# A nanobody against an actinomycete cupin

The starting design is a 117-residue nanobody (VHH) modelled against a quercetin dioxygenase-like cupin family protein from Actinomycetes. Every structure and outcome here is a computational prediction, and none comes from an assay.

Target sequence: MTDRMSPLDLRTAVGELMARAAAAGGRASRVVHAAPDHGFTQLLLALVADRELSDHENPGEALLHILSGRVRLTAGVDEWELLADQHLVIPRRRHRLLALEDSTVLLTIVKGRS

Starting design: QLQLVESGGGLVQAGGSLRLSCTASGSIKMMGWFRQGPGKEREFVAQIDLSTGRTYYADSVKGRFTISRDNAKNTLYLQMNSLKSEDTAVYYCAARPSDRSSGLFVWGKGTRVTVSS

Folding the sequences together gives this model.
């Protein structure tokens, strides 16, 4: 295979991913980058309207960038509504993500040293 | 109630072409094609967002397949050129209704495409 990174067109990728979400119960994800040690993971996530990622906690710092749609992030009593091109550092505690409309997001997780 | 009727499947030689059609009843915001090959999971092929006109293709079909629609008849087409044996599958039309926010595809019953070498 190639040993060189090729550009990924996120606009095209998220369109296909939304189709997969609509075919598979309303959620779909795609890893766009992963490093096994001391790096970061990036994934695209598509959520059909009213679908949710359940409560969880990331193992390190996590960044949420909204590519399209509208989402609500909830962590305890705190809530944030986010629109396309908005960005949030996700709290390092349990949280859930609700799609208020068809939404696509880029999630980056930076693993801390342990 | 949204209903989808596919047609145009059949047997074709490798390198040949085939055009699939799908007619939808009702108001649609997105239409597309999926396929399921022997022993495989259903996979995305192509879609068009009817509000923007944007089209999306799986990497395996880019440059060979073209999705299009007839605005007057609520009909989606998939032009398949340069067919290969790995394109053998049941092809399903799928559509998302515009008058519901459920979000999931409604599926046709499928049309079989067999590519012989």
């Amino acid at each position: 295979m190639t040993d060189r990174m090729s550009p990924l067109d996120l606009r095209t990728a998220v369109g296909e991913l939304m189709a997969r979400a609509a075919a598979a119960g309303g959620r779909a994800s795609r890893v766009v980058h992963a490093a096994p040690d001391h790096g970061f993971t990036q994934l695209l996530l598509a959520l059909v309207a009213d679908r949710e990622l359940s409560d969880h906690e990331n193992p390190g710092e996590a960044l949420l960038h909204i590519l399209s749609g509208r989402v609500r992030l909830t962590a305890g009593v705190d809530e944030w509504e986010l629109l396309a091109d908005q960005h949030l550092v996700i709290p390092r505690r349990r949280h859930r993500l609700l799609a208020l409309e068809d939404s696509t997001v880029l999630l980056t997780i930076v693993k801390g040293r342990s | 109630q949204l209903q989808l009727v596919e047609s145009g499947g059949g047997l074709v030689q490798a390198g040949g072409s085939l055009r699939l059609s799908c007619t939808a009843s009702g108001s649609i915001k997105m239409m597309g094609w999926f396929r399921q090959g022997p022993g495989k999971e259903r996979e995305f092929v192509a879609q068009i967002d009817l509000s923007t006109g944007r089209t999306y293709y799986a990497d395996s079909v880019k440059g060979r397949f073209t999705i299009s629609r007839d605005n007057a008849k609520n009909t989606l087409y998939l032009q398949m050129n340069s067919l290969k044996s790995e394109d053998t599958a049941v092809y399903y039309c799928a559509a998302r209704p515009s008058d519901r926010s459920s979000g999931l595809f409604v599926w046709g019953k499928g049309t079989r495409v067999t590519v012989s070498s």

Numbering is sequential along each chain and follows no antibody scheme. The binder sits along an alanine-rich target helix. Its Phe34, Phe44, Phe105 and Trp107 gather around target Ala19, Ala22 and Ala23, while its Tyr56 lies toward one end of the helix and its Leu104 at the other. Binder Arg96 forms a salt bridge with target Asp102. Each step is compared with the reference, the best design so far.

## The ends of the helix and the binder loops

Step 1 combines Y56R and L104E, and predicted affinity falls sharply. In the reference, binder Tyr56 rests against target Thr12 and Gly15, and binder Leu104 against target Ala22 and Gly25. The variant cannot be placed reliably. Charged side chains probably suit these small, neutral residues poorly, though neither substitution is tested alone. The starting design remains the reference.

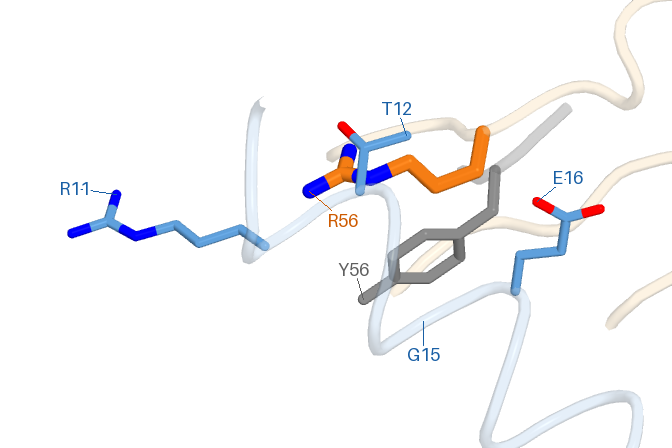
Y56R beside target Arg11, Thr12, Gly15 and Glu16, with the old side chain gray, the new one orange and target residues blue. These views use one predicted model apiece and draw its polar contacts as dashes; the text follows the consensus of the predictions, so the two can differ.

Step 2, I28V with P97S, ranks better and becomes the reference. Neither binder position keeps a consistent contact with the target before or after, so direct contacts do not explain the gain. Replacing proline may let its loop settle differently, but the credit belongs to the pair.

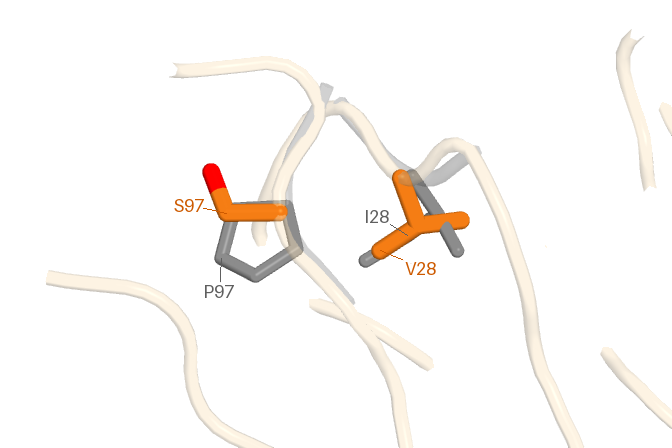
I28V and P97S, with no target residue near enough to draw.

Step 3 introduces Q47G and L104W, ranks worse and is set aside. Glycine gives up the hydrogen bond from binder Gln47 to the backbone of target Gly15. Binder Trp104 meets target Ala24, Gly25 and Gly26, but lacks leucine's contact with Ala22. Elsewhere, binder Met30 gains a contact with target Met18, and binder Ser102 loses a backbone hydrogen bond to target Arg51 that the current reference makes. The losses seem to outweigh the new packing, and either substitution could be responsible.

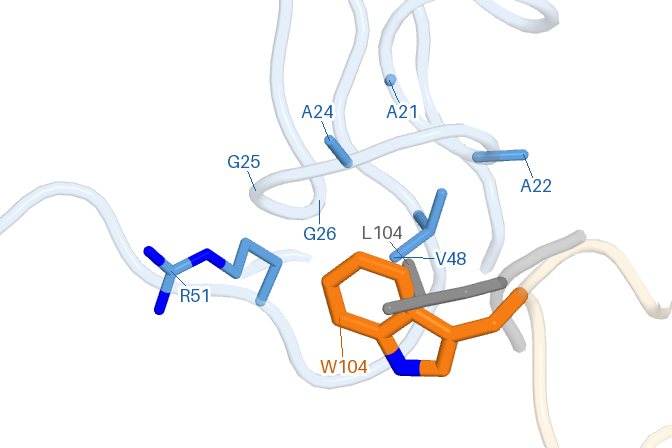
L104W among target Ala21, Ala22, Ala24, Gly25, Gly26, Val48 and Arg51.

## The helix face and the neighbouring strand

In step 4, S102V, predicted affinity falls. The backbone hydrogen bond to target Arg51 disappears, and valine finds no lasting contact in its place. Its branching close to the main chain may disfavor the loop shape that allows this bond.

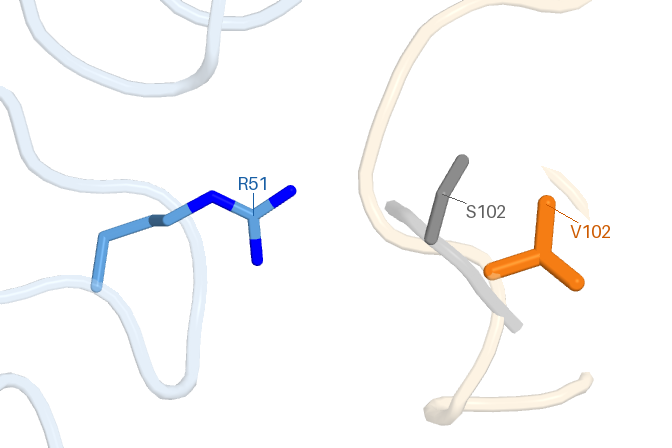
S102V next to target Arg51.

Step 5 tries S102M, which ranks far worse. Where serine bonds to target Arg51, the methionine variant has no dependable binding mode. A longer, nonpolar side chain may fit poorly beside this charged stretch of strand.

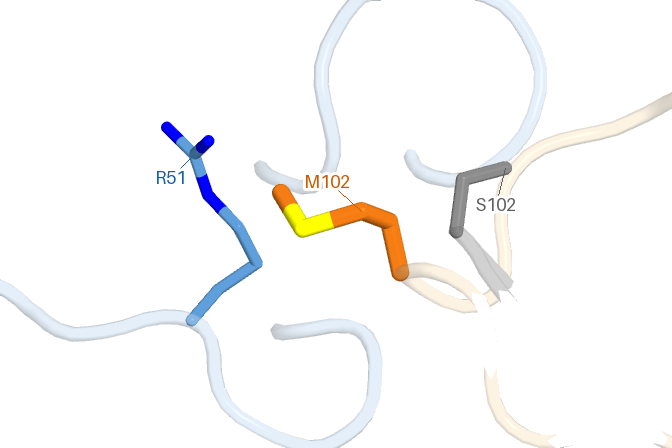
S102M next to target Arg51.

With F105L in step 6, predicted affinity falls steeply. Binder Phe105 covers target Ala19, Ala22 and Ala23, and its backbone hydrogen-bonds to that of Ala22. With leucine, the binder's placement is uncertain. Alanines leave a shallow surface that a broad ring probably covers better than a smaller, branched side chain.

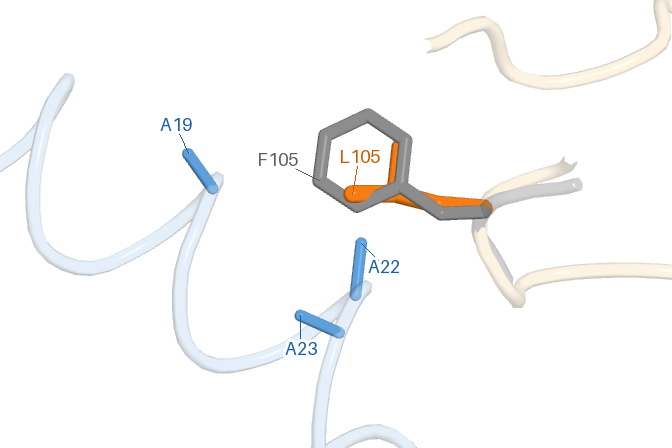
F105L facing target Ala19, Ala22 and Ala23.

Step 7, S102W, ranks far below the reference. No reliable arrangement emerges, so the fate of the bond to target Arg51 is unknown. Together with valine and methionine, tryptophan suggests that this binder position tolerates hydrophobic bulk poorly.

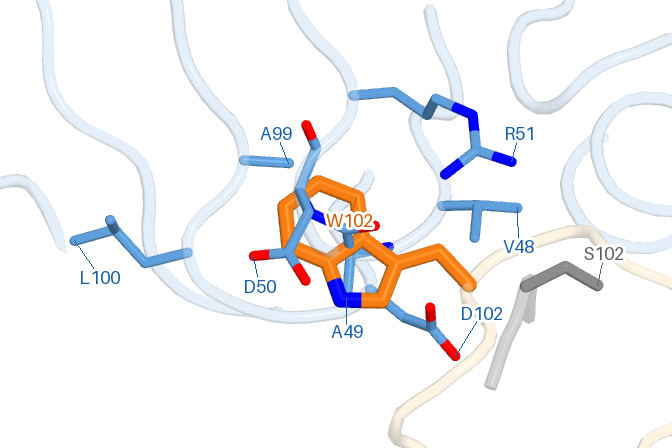
S102W overlaid on the earlier design's pose, with target Val48, Ala49, Asp50, Arg51, Ala99, Leu100 and Asp102.

Step 8 makes Q47R, and predicted affinity drops a long way. Binder Gln47 hydrogen-bonds to the backbone of target Gly15, whereas the arginine variant has no convincing fit. Arginine can also donate hydrogen bonds, but its length and charge may be hard to accommodate against the helix. The step 2 design is still the reference.

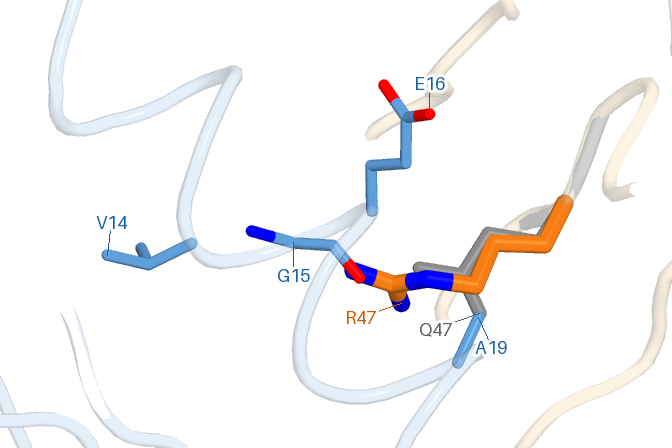
Q47R overlaid on the earlier design's pose, with target Val14, Gly15, Glu16 and Ala19.

In step 9, S102N, predicted affinity rises, and the substitution is carried forward. Asparagine keeps serine's backbone hydrogen bond to target Arg51, so the contacts alone do not account for the gain. Both residues are compact, polar and common in turns, which may be what separates them from valine, methionine and tryptophan here.

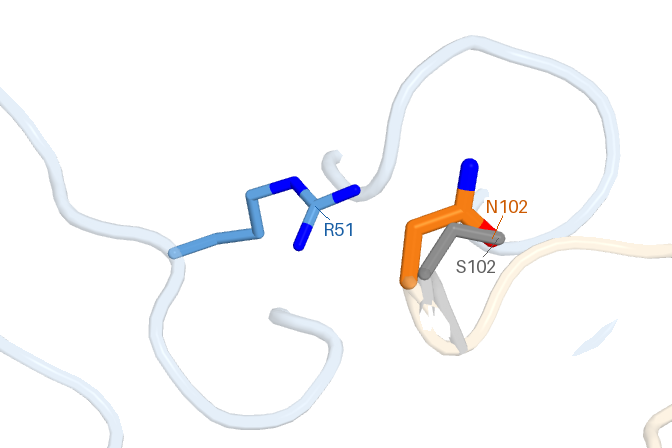
S102N next to target Arg51.

## Charged positions around the helix

Step 10, R96W, ranks far worse. Binder Arg96 lies against target Ala22 and pairs with target Asp102. Tryptophan cannot form that salt bridge and adds a rigid ring system, either of which may explain why the variant has no well-defined position on the target.

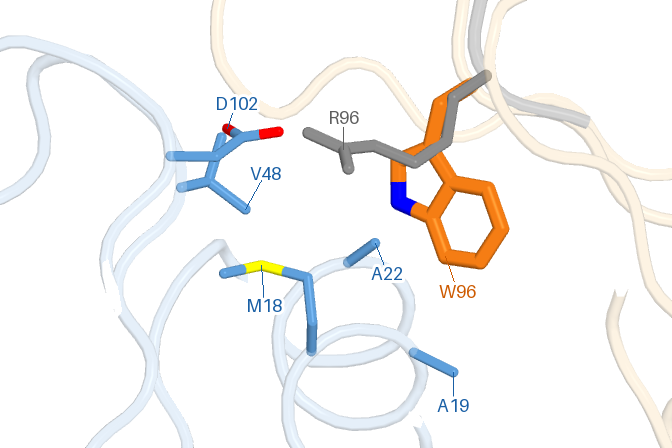
R96W overlaid on the earlier design's pose, with target Met18, Ala19, Ala22, Val48 and Asp102.

Step 11 pairs R96K with G103L, and predicted affinity falls heavily. The modelled complex is too uncertain to give contacts. Lysine keeps the charge but may not reproduce arginine's geometry at target Asp102. Binder Gly103 only grazes target Ala22 and Val48, and leucine there could crowd them or restrict the loop. The two effects cannot be separated.

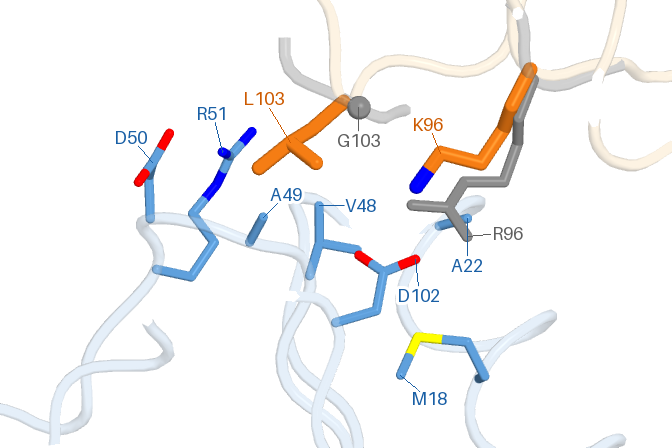
G103L and R96K overlaid on the earlier design's pose, with target Met18, Ala22, Val48, Ala49, Asp50, Arg51 and Asp102.

After R54G in step 12, the ranking is essentially unchanged. Binder Arg54 sits near the similarly charged target Arg11, and glycine removes that pairing without adding a contact. Any repulsion may be weak, or its relief offset by added flexibility. The reference keeps Arg54.

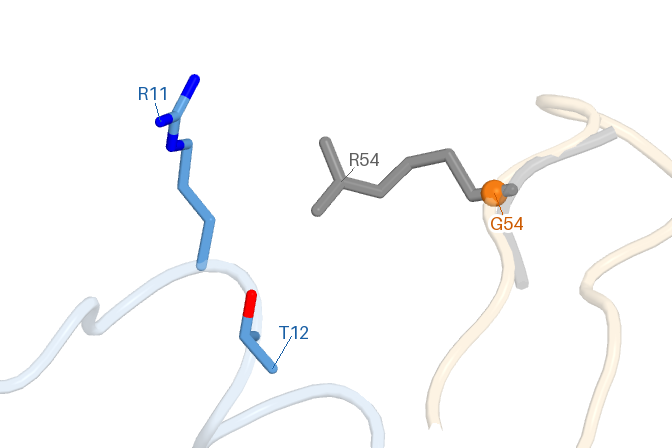
R54G near target Arg11 and Thr12.

## Around target Ala19 and Ala22

Step 13 introduces F105D, with a large fall in predicted affinity. The ring that spans target Ala19, Ala22 and Ala23 is gone, and the binder finds no reliable seat. Burying aspartate against methyl groups would probably cost it its bound water while offering no partner for the charge.

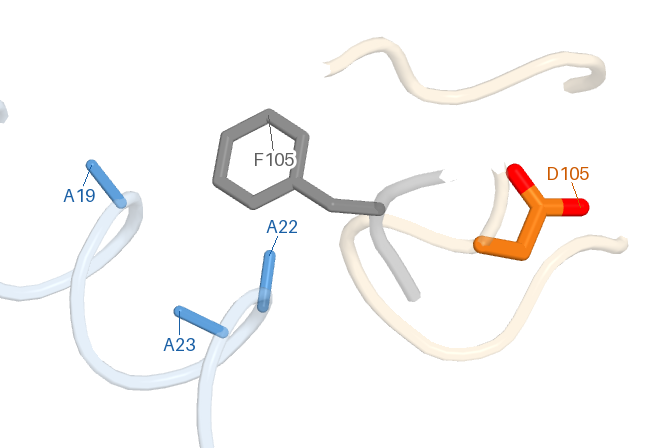
F105D overlaid on the earlier design's pose, with target Ala19, Ala22 and Ala23.

Step 14 repeats F105L, now with binder Asn102 present, and again ranks far worse. The well-defined contact with the target alanines gives way to an uncertain complex. In both backgrounds, hydrophobic character alone appears insufficient, and Phe105 stays.

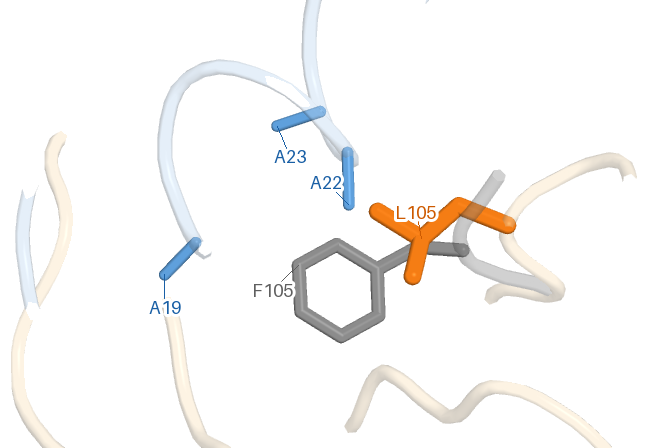
F105L overlaid on the earlier design's pose, with target Ala19, Ala22 and Ala23.

Step 15, Q47L, ranks better and becomes the reference. Leucine trades the hydrogen bond to target Gly15 for nonpolar contact with target Ala19. Binder Arg96 now also touches target Val48, while binder Asn102 meets target Ala49 and hydrogen-bonds to target Asp50. A salt bridge between binder Lys29 and target Asp102 is lost. Leucine plausibly matches the alanine surface better than glutamine or arginine, with bulk that glycine lacks, and the contacts gained elsewhere may contribute.

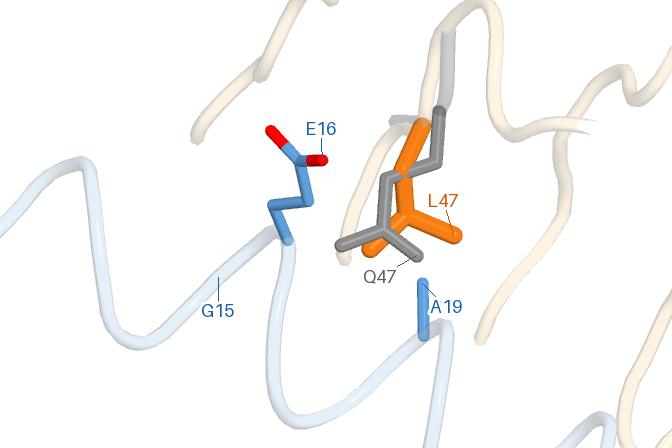
Q47L beside target Gly15, Glu16 and Ala19.

In step 16, R96V, predicted affinity falls far below that of the reference. Binder Arg96 touches target Ala22 and Val48 while pairing with target Asp102, and the valine variant yields no trustworthy complex. Valine is short and neutral, so it probably lacks both the reach and the charge this site favors.

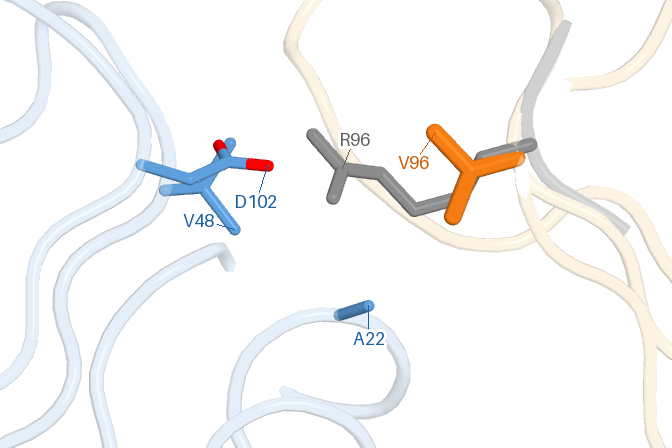
R96V overlaid on the earlier design's pose, with target Ala22, Val48 and Asp102.

## The whole interface

The best design is that of step 15, carrying I28V, Q47L, P97S and S102N. It ranks far better than the start, and its interface is predicted with confidence.

Final design: QLQLVESGGGLVQAGGSLRLSCTASGSVKMMGWFRQGPGKEREFVALIDLSTGRTYYADSVKGRFTISRDNAKNTLYLQMNSLKSEDTAVYYCAARSSDRSNGLFVWGKGTRVTVSS

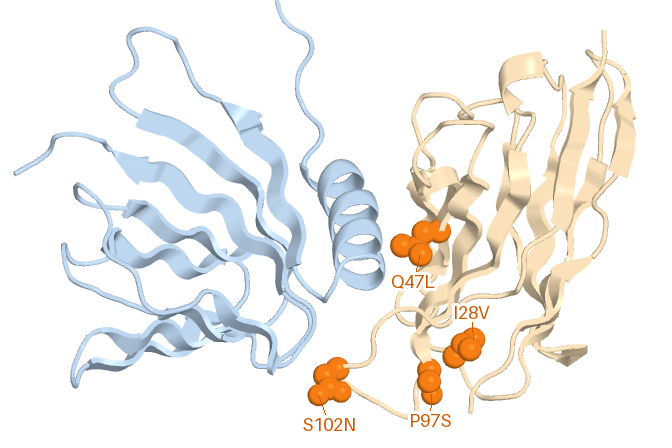
The final complex, with the target pale blue, the binder pale orange and the side chains changed by I28V, Q47L, P97S and S102N as orange spheres.

The predictions favor a binder that covers the target's alanine-rich helix with aromatic and nonpolar side chains: phenylalanine at 105, where leucine does not suffice, and leucine at 47. Binder Phe34, Phe44, Tyr56, Leu104 and Trp107 complete that surface, though none is varied alone. Beside the helix, they favor polar partners, with arginine at binder position 96 reaching target Asp102, and a compact polar residue at binder position 102, preferably asparagine, meeting target Asp50 and Arg51. They disfavor arginine at 47, aspartate at 105, hydrophobic side chains at binder position 102, and giving up Arg96.